A binder for this site has to solve a problem of mixed chemistry. The surface combines helices and loops, with aromatic and aliphatic side chains lying among lysines and small polar residues. Covering oily groups is generally favorable, but a polar group buried along with them loses its water and needs another partner.

The target is a cathepsin propeptide inhibitor domain-containing protein from Leptidea sinapis, possibly just one domain of it.

Target sequence: MATGRSLSEKPHYKLEDAPQLFEKFIKDYDRKYANDEDRKIHYDAFVRSLEKINKANASNTATFDINKFADYTPEESKHLFGLSKRT

The starting design is a helical minibinder of 93 residues: SSMREEMIELADMLIYHVLMGGPPSRKELEGILRNVEEMIEELEEEGEEEFEELIRMLRDLREELEEVIEGKEPFDSKRFLQKLAEFRQKAAQ

A model of the two together, with the target as the first chain:
Amino acid sequence: MATGRSLSEKPHYKLEDAPQLFEKFIKDYDRKYANDEDRKIHYDAFVRSLEKINKANASNTATFDINKFADYTPEESKHLFGLSKRT
Amino acid sequence: SSMREEMIELADMLIYHVLMGGPPSRKELEGILRNVEEMIEELEEEGEEEFEELIRMLRDLREELEEVIEGKEPFDSKRFLQKLAEFRQKAAQ
């Protein structure tokens, strides 16, 4: 088994698979969206994340993959750095 | 394992912020720096030898951020992402 071949190369996500990948992401990270518009906004963000992951992996940088932040919008991302909270 | 989870979450948060956004603003760079400094402080308080390399990796990130904030070098998103990925990989070990 240690000699079994693994094709554990960098991820490359076909964008035509994005709907199925998003459904798996929703299940893996227990995402709940307020309504269909909210879901669409996060789906679009998720698709952009797949594109960025593919581009980053193609340039022979370190390996990048889907993580818990993959559906974050730019607005949601603003709250991650430095604990910037609106008061 | 709680410290390792915190390090992985920090790395994932920063990776996504840099990967998805354009060049960080000064405010964003300062926020990233603050998060890196806080993690260094937490790991130093733990005092465990197993974190020594992880602390060195964070100090290298801190120095790069300080150089960018001081205007001595431009932000290199590719290099920074590569260092974050290496840190994440080490934290997962």
């Amino acid at each position: 088994m240690a000699t079994g071949r693994s094709l554990s190369e960098k991820p490359h996500y076909k964008l035509e698979d994005a709907p199925q990948l998003f459904e798996k992401f929703i299940k893996d990270y227990d995402r709940k969206y307020a309504n269909d518009e909210d879901r669409k906004i996060h789906y679009d963000a998720f698709v952009r994340s797949l594109e960025k992951i593919n581009k980053a992996n193609a340039s022979n940088t370190a390996t990048f993959d889907i993580n818990k932040f993959a559906d974050y919008t730019p607005e949601e991302s603003k709250h991650l750095f430095g604990l910037s909270k609106r008061t | 394992s709680s410290m390792r989870e915190e390090m992985i979450e920090l790395a994932d948060m920063l990776i996504y912020h840099v990967l998805m956004g354009g060049p960080p603003s000064r405010k964003e760079l300062e926020g990233i720096l603050r998060n890196v400094e806080e993690m260094i402080e937490e790991l130093e308080e733990e005092g465990e030898e197993e974190f020594e390399e992880l602390i060195r990796m964070l100090r290298d990130l801190r120095e790069e951020l300080e150089e960018v904030i001081e205007g001595k070098e431009p932000f290199d998103s590719k290099r920074f992402l590569q260092k974050l990925a290496e840190f994440r990989q080490k934290a997962a070990q």

All structures, and all verdicts on whether binding rises, falls or holds, are computed rather than measured. Each round makes one or more replacements in the parent, meaning the best design so far.

Q: What is the verdict on M20Q: a help, a hindrance, or neither for binding the target?

A: A predicted hindrance, so the parent stays. Met20, in the binder's first helix, rests against the target's Arg48, Ser49 and Lys52. Glutamine trades that packing for a hydrogen bond to the backbone of target Tyr72, while binder Tyr16 gains contact with target Ile53. In this parent, the gains apparently do not repay the loss.

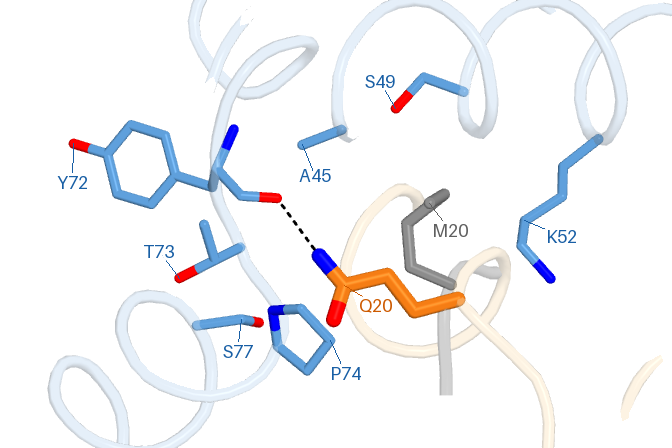
M20Q near target Ser49, Lys52 and Tyr72, with the old side chain gray, the new one orange and target residues blue. Throughout, dashed lines are the polar contacts of just the one model drawn; only those that persist from model to model count as bonds in the text.

Q: Does the L19G variant bind the target more tightly than the parent?

A: No; predicted binding is far weaker. Leu19, also in the first helix, lies against target Lys52, and with glycine the binder cannot be placed reliably. Glycine removes a side chain that may fit closely here and also tends to destabilize helices, so either effect could contribute.

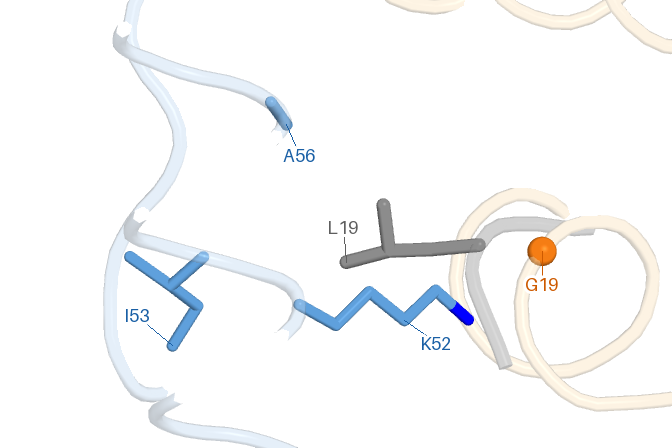
L19G beside target Lys52, Ile53 and Ala56.

Q: Would I32M help or hurt the interaction with the target?

A: Neither, really, by prediction, and the parent keeps Ile32. Both side chains reach from the second helix to target Phe81, suggesting that one sizeable aliphatic group can stand in for another. Elsewhere, binder Gln82 gains a hydrogen bond to the backbone of target Ala62, and binder Tyr16 loses contact with target Asn67.

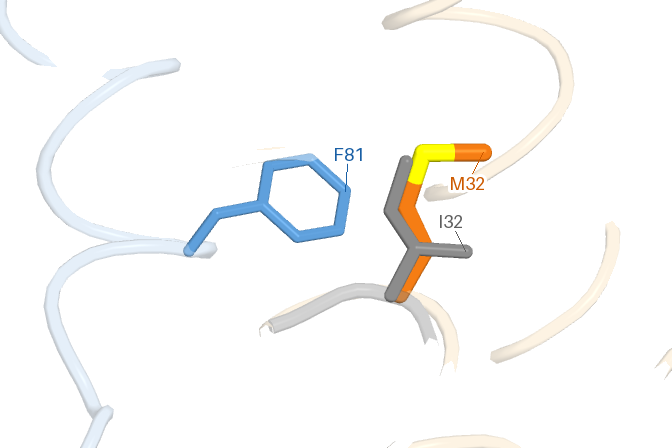
I32M beside target Phe81.

Q: Is E38D a help, a hindrance, or neither?

A: Neither, as computed, and it is set aside. Glu38 in the second helix only grazes target Leu83, and the shorter aspartate has no lasting contact. There seems to be little to lose here.

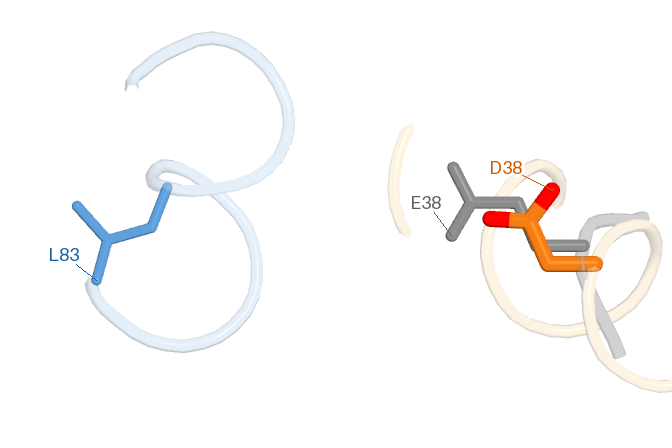
E38D with target Leu83.

Q: Does K78E give a tighter binder than the parent?

A: No, modelled binding is essentially unchanged, so Lys78 stays. Either side chain at this fourth-helix position merely brushes target Ser59, which may be why reversing the charge matters so little. Binder Tyr16 again loses its contact with target Asn67.

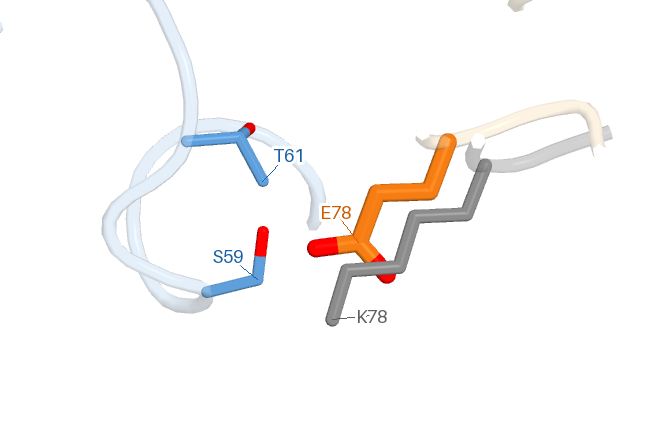
K78E near target Ser59 and Thr61.

Q: Would I15M+E28V+N35L help or hurt the interaction?

A: The set is predicted to hurt badly and is dropped. In the first helix, Met15 meets target Phe64 as Ile15 does. In the second, Val28 and Leu35 both settle against target Phe81, where Glu28 has no stable contact and Asn35 only a glancing one. Binder Tyr16 loses contact with target Ser49.

These contacts do not explain so large a decline, and no single replacement can be blamed. Adding oily contacts evidently does not guarantee a better design.

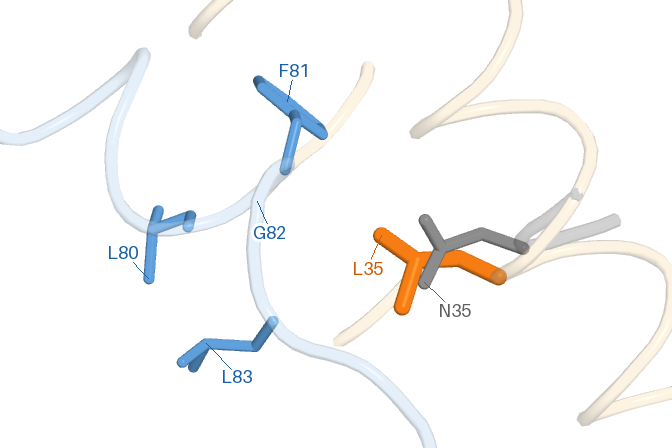
N35L with target Leu80, Phe81, Gly82 and Leu83.

Q: What is the verdict on L19W: help, hindrance, or neither?

A: A large hindrance in the prediction, so Leu19 remains. Leucine's contact with target Lys52 gives way to a complex too uncertain to interpret. Since glycine and tryptophan both fare much worse, the position probably needs something close to leucine in size and shape.

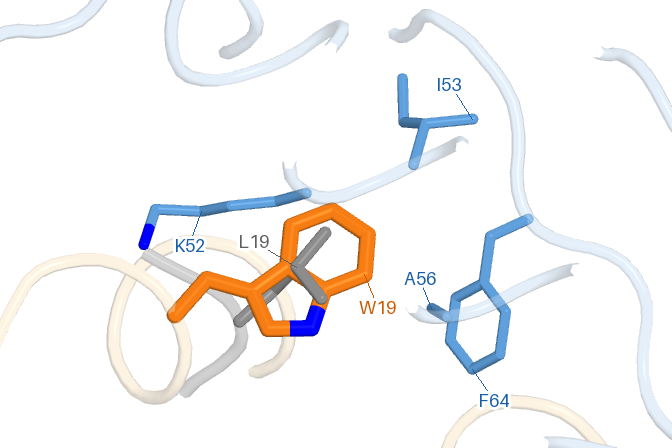
L19W with target Lys52, Ile53, Ala56 and Phe64.

Q: Does the H17F variant bind more tightly than the parent?

A: Yes, it is predicted to bind more tightly, and it becomes the parent. Both His17 and Phe17 extend from the first helix to target Phe81. Phenylalanine offers a ring with no polar nitrogens to strip of water, which plausibly suits that aromatic neighbor better.

Other contacts shift too. Binder Tyr16 leaves target Ser49 and Asn67, lies against target Tyr72 and hydrogen-bonds to its backbone. Binder Gln82 gains a hydrogen bond to the backbone of target Ala62.

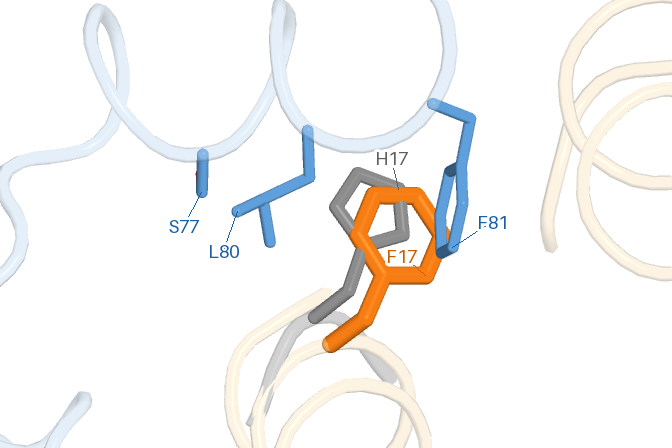
H17F near target Ser77, Leu80 and Phe81.

Q: Would I32V help or hurt?

A: Hurt, according to the calculation, and it is not kept. Valine still reaches target Phe81, but binder Leu19 loses its contacts with target Lys52 and Ile53. Shortening the side chain may change how the binder sits, with effects across the interface.

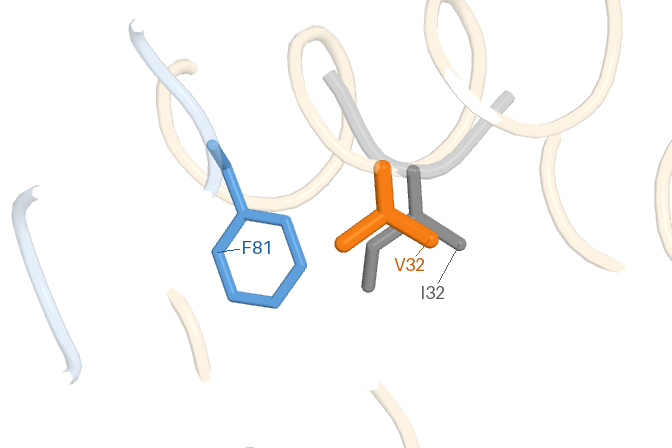
I32V beside target Phe81.

Q: Is I32H a help, a hindrance, or neither for binding?

A: A computed hindrance, so Ile32 stays. Histidine also touches target Phe81, yet binder Leu14 loses that ring, and binder Leu19 again parts from target Lys52 and Ile53. With methionine tolerated in an earlier parent, position 32 seems to want a nonpolar side chain larger than valine.

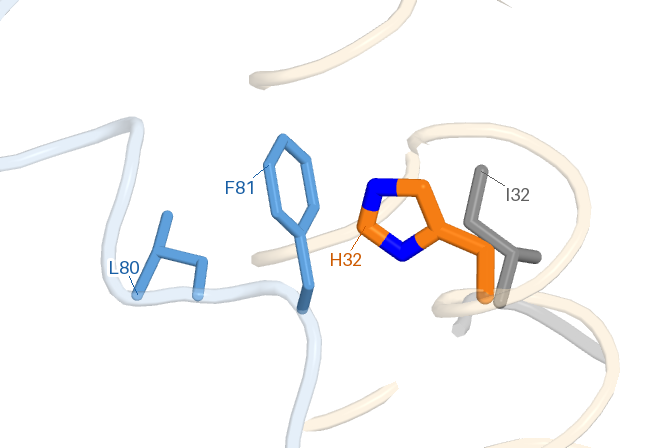
I32H with target Leu80 and Phe81.

Q: Does Y16H make the binder hold the target more tightly?

A: Yes, tighter binding is predicted, and this variant is the new parent. Tyr16 in the first helix lies against target Phe69 and Tyr72 and hydrogen-bonds to the latter's backbone. Histidine keeps the packing but bonds instead to the backbone of target Phe69 and to target Ser77. Its compact ring can both donate and accept hydrogen bonds, which may suit a spot where polar partners sit among aromatic ones.

Meanwhile, binder Glu9 gains contact with target Phe69, and binder Arg34 loses a hydrogen bond to the backbone of target Phe81.

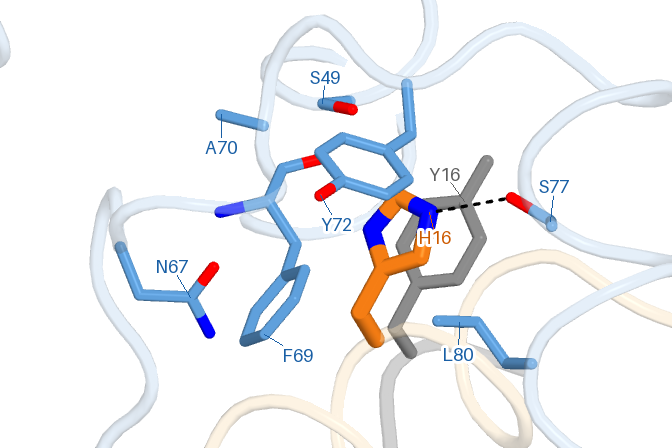
Y16H among target Phe69, Tyr72 and Ser77.

Q: Would Q82M help or hurt the interaction with the target?

A: Neither, really, in the model, and Gln82 is retained. This fourth-helix glutamine hydrogen-bonds to target Thr61, whereas methionine only skims target Thr61 and Ala62. The bond may be worth little more than the bonds to water it replaces.

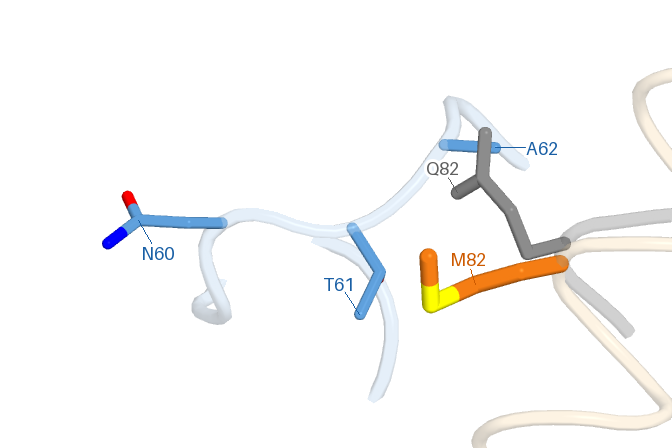
Q82M near target Asn60, Thr61 and Ala62.

Q: How should G31Q be judged: a help, a hindrance, or neither?

A: Neither, by prediction, so the parent is unchanged. Gly31 in the second helix hardly reaches target Phe81, while glutamine rests against it. The added contact brings no clear benefit, perhaps because other binder residues already cover that ring.

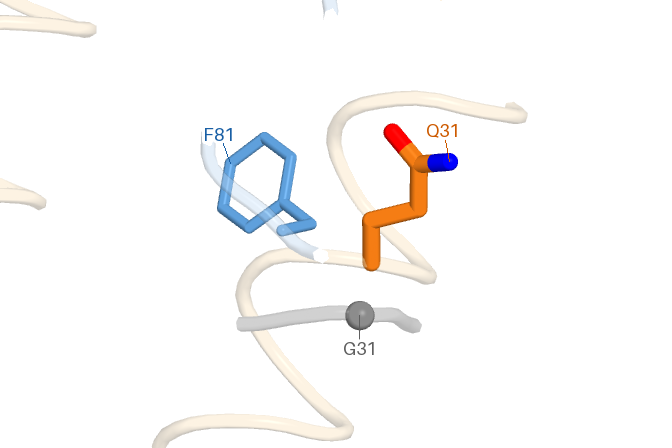
G31Q beside target Phe81.

Q: Does the M20Q+E37K+E86A variant bind more tightly than the parent?

A: Yes, it is expected to, and all three replacements are carried forward. Met20's packing against target Arg48, Ser49 and Lys52 gives way to a hydrogen bond from Gln20's own backbone to that lysine. Positions 37 and 86, in the second and fourth helices, have no persistent target contact before or after.

Elsewhere, the backbone of binder Lys78 gains a hydrogen bond to target Asn60, and binder Gln82 settles against the same residue. Binder His16, Phe17 and Leu19 lose contact with target Tyr72, Ser77 and Lys52, respectively.

M20Q alone is unfavorable in the starting design, so either its effect depends on its surroundings or its companions outweigh it. The set also makes the binder less negative, but no single replacement can take the credit.

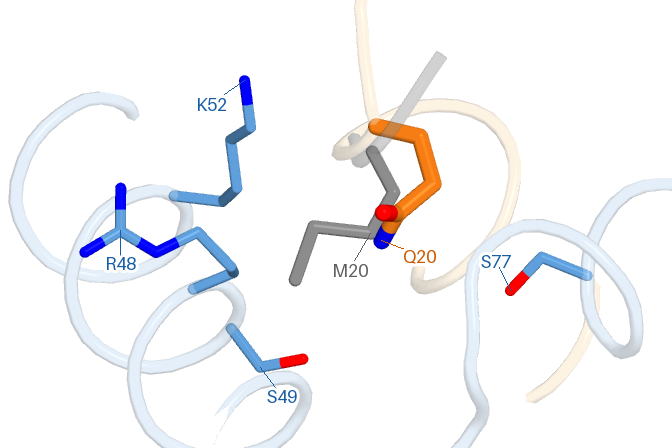
M20Q with target Arg48, Ser49, Lys52 and Ser77.

Q: Would L81Q help or hurt?

A: It is predicted to hurt, and the parent keeps Leu81. This fourth-helix leucine lies against target Phe64. Glutamine maintains the contact and adds a hydrogen bond to target Asn60, but binder Lys78 and Gln82 lose their newly gained contacts with that asparagine. Binder Gln20 also switches from backbone to side chain in bonding to target Lys52. A polar amide is probably a poorer partner than leucine for the phenyl ring.

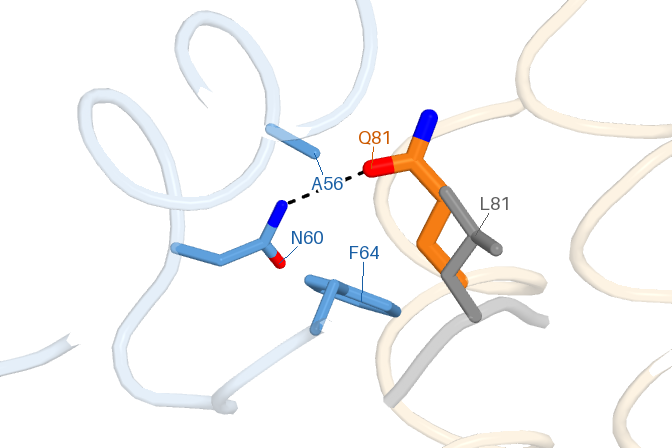
L81Q near target Ala56, Asn60 and Phe64.

Q: What is the verdict on K37E: a help, a hindrance, or neither?

A: Neither, as computed, so Lys37 stays. Neither residue keeps up any contact with the target. Because this undoes E37K at no clear cost, the earlier gain probably comes from M20Q, E86A or their combination.

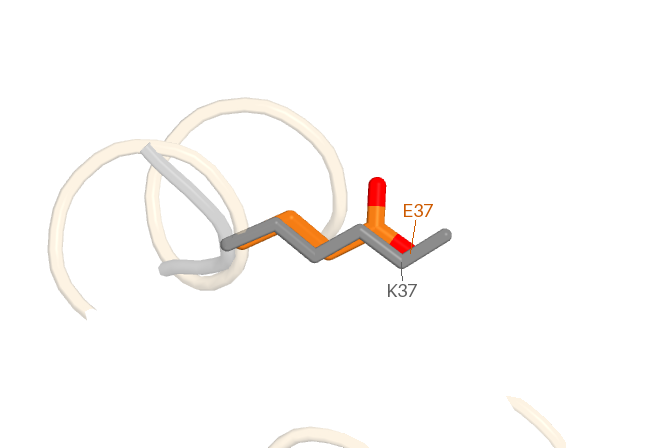
K37E, with no target residue near enough to be drawn.

The best design overall carries Y16H+H17F+M20Q+E37K+E86A. It is predicted to bind far better than the starting design, and its interface is modelled with confidence.

Final sequence: SSMREEMIELADMLIHFVLQGGPPSRKELEGILRNVKEMIEELEEEGEEEFEELIRMLRDLREELEEVIEGKEPFDSKRFLQKLAAFRQKAAQ

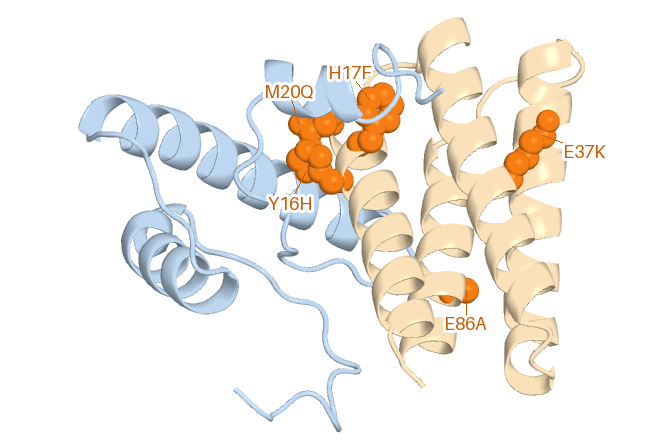
The whole final complex, with the target pale blue, the binder pale orange and side chains that differ from the start as orange spheres.

The predictions favor a binder that covers the target's Phe64, Phe69 and Phe81 with well-fitted, mostly nonpolar side chains. Binder Ile15, Leu81 and Ala85 meet target Phe64. Binder Met13, Leu14, Phe17, Ile32 and Asn35 surround target Phe81, with phenylalanine preferred to histidine at position 17 and a sizeable aliphatic residue favored at 32. Target Phe69 is met by binder Glu9, Asp12, Met13 and His16, whose small, hydrogen-bonding ring is preferred to tyrosine.

Polar contacts complete the modelled interface. Binder Glu9 forms a salt bridge with target Lys68, and the backbones of binder Asp12 and Gln20 bond to target Asn67 and Lys52, respectively. Binder Lys78 and Gln82 engage the target from Ser59 to Thr61, although each tolerates a replacement in an earlier parent.

The predictions also favor keeping leucine at binder position 19, even though it has no steady contact in the final complex. They argue against glycine or tryptophan there, valine or histidine at 32, and glutamine at 81, and against counting an extra oily contact or hydrogen bond as a gain without checking what the rest of the interface loses.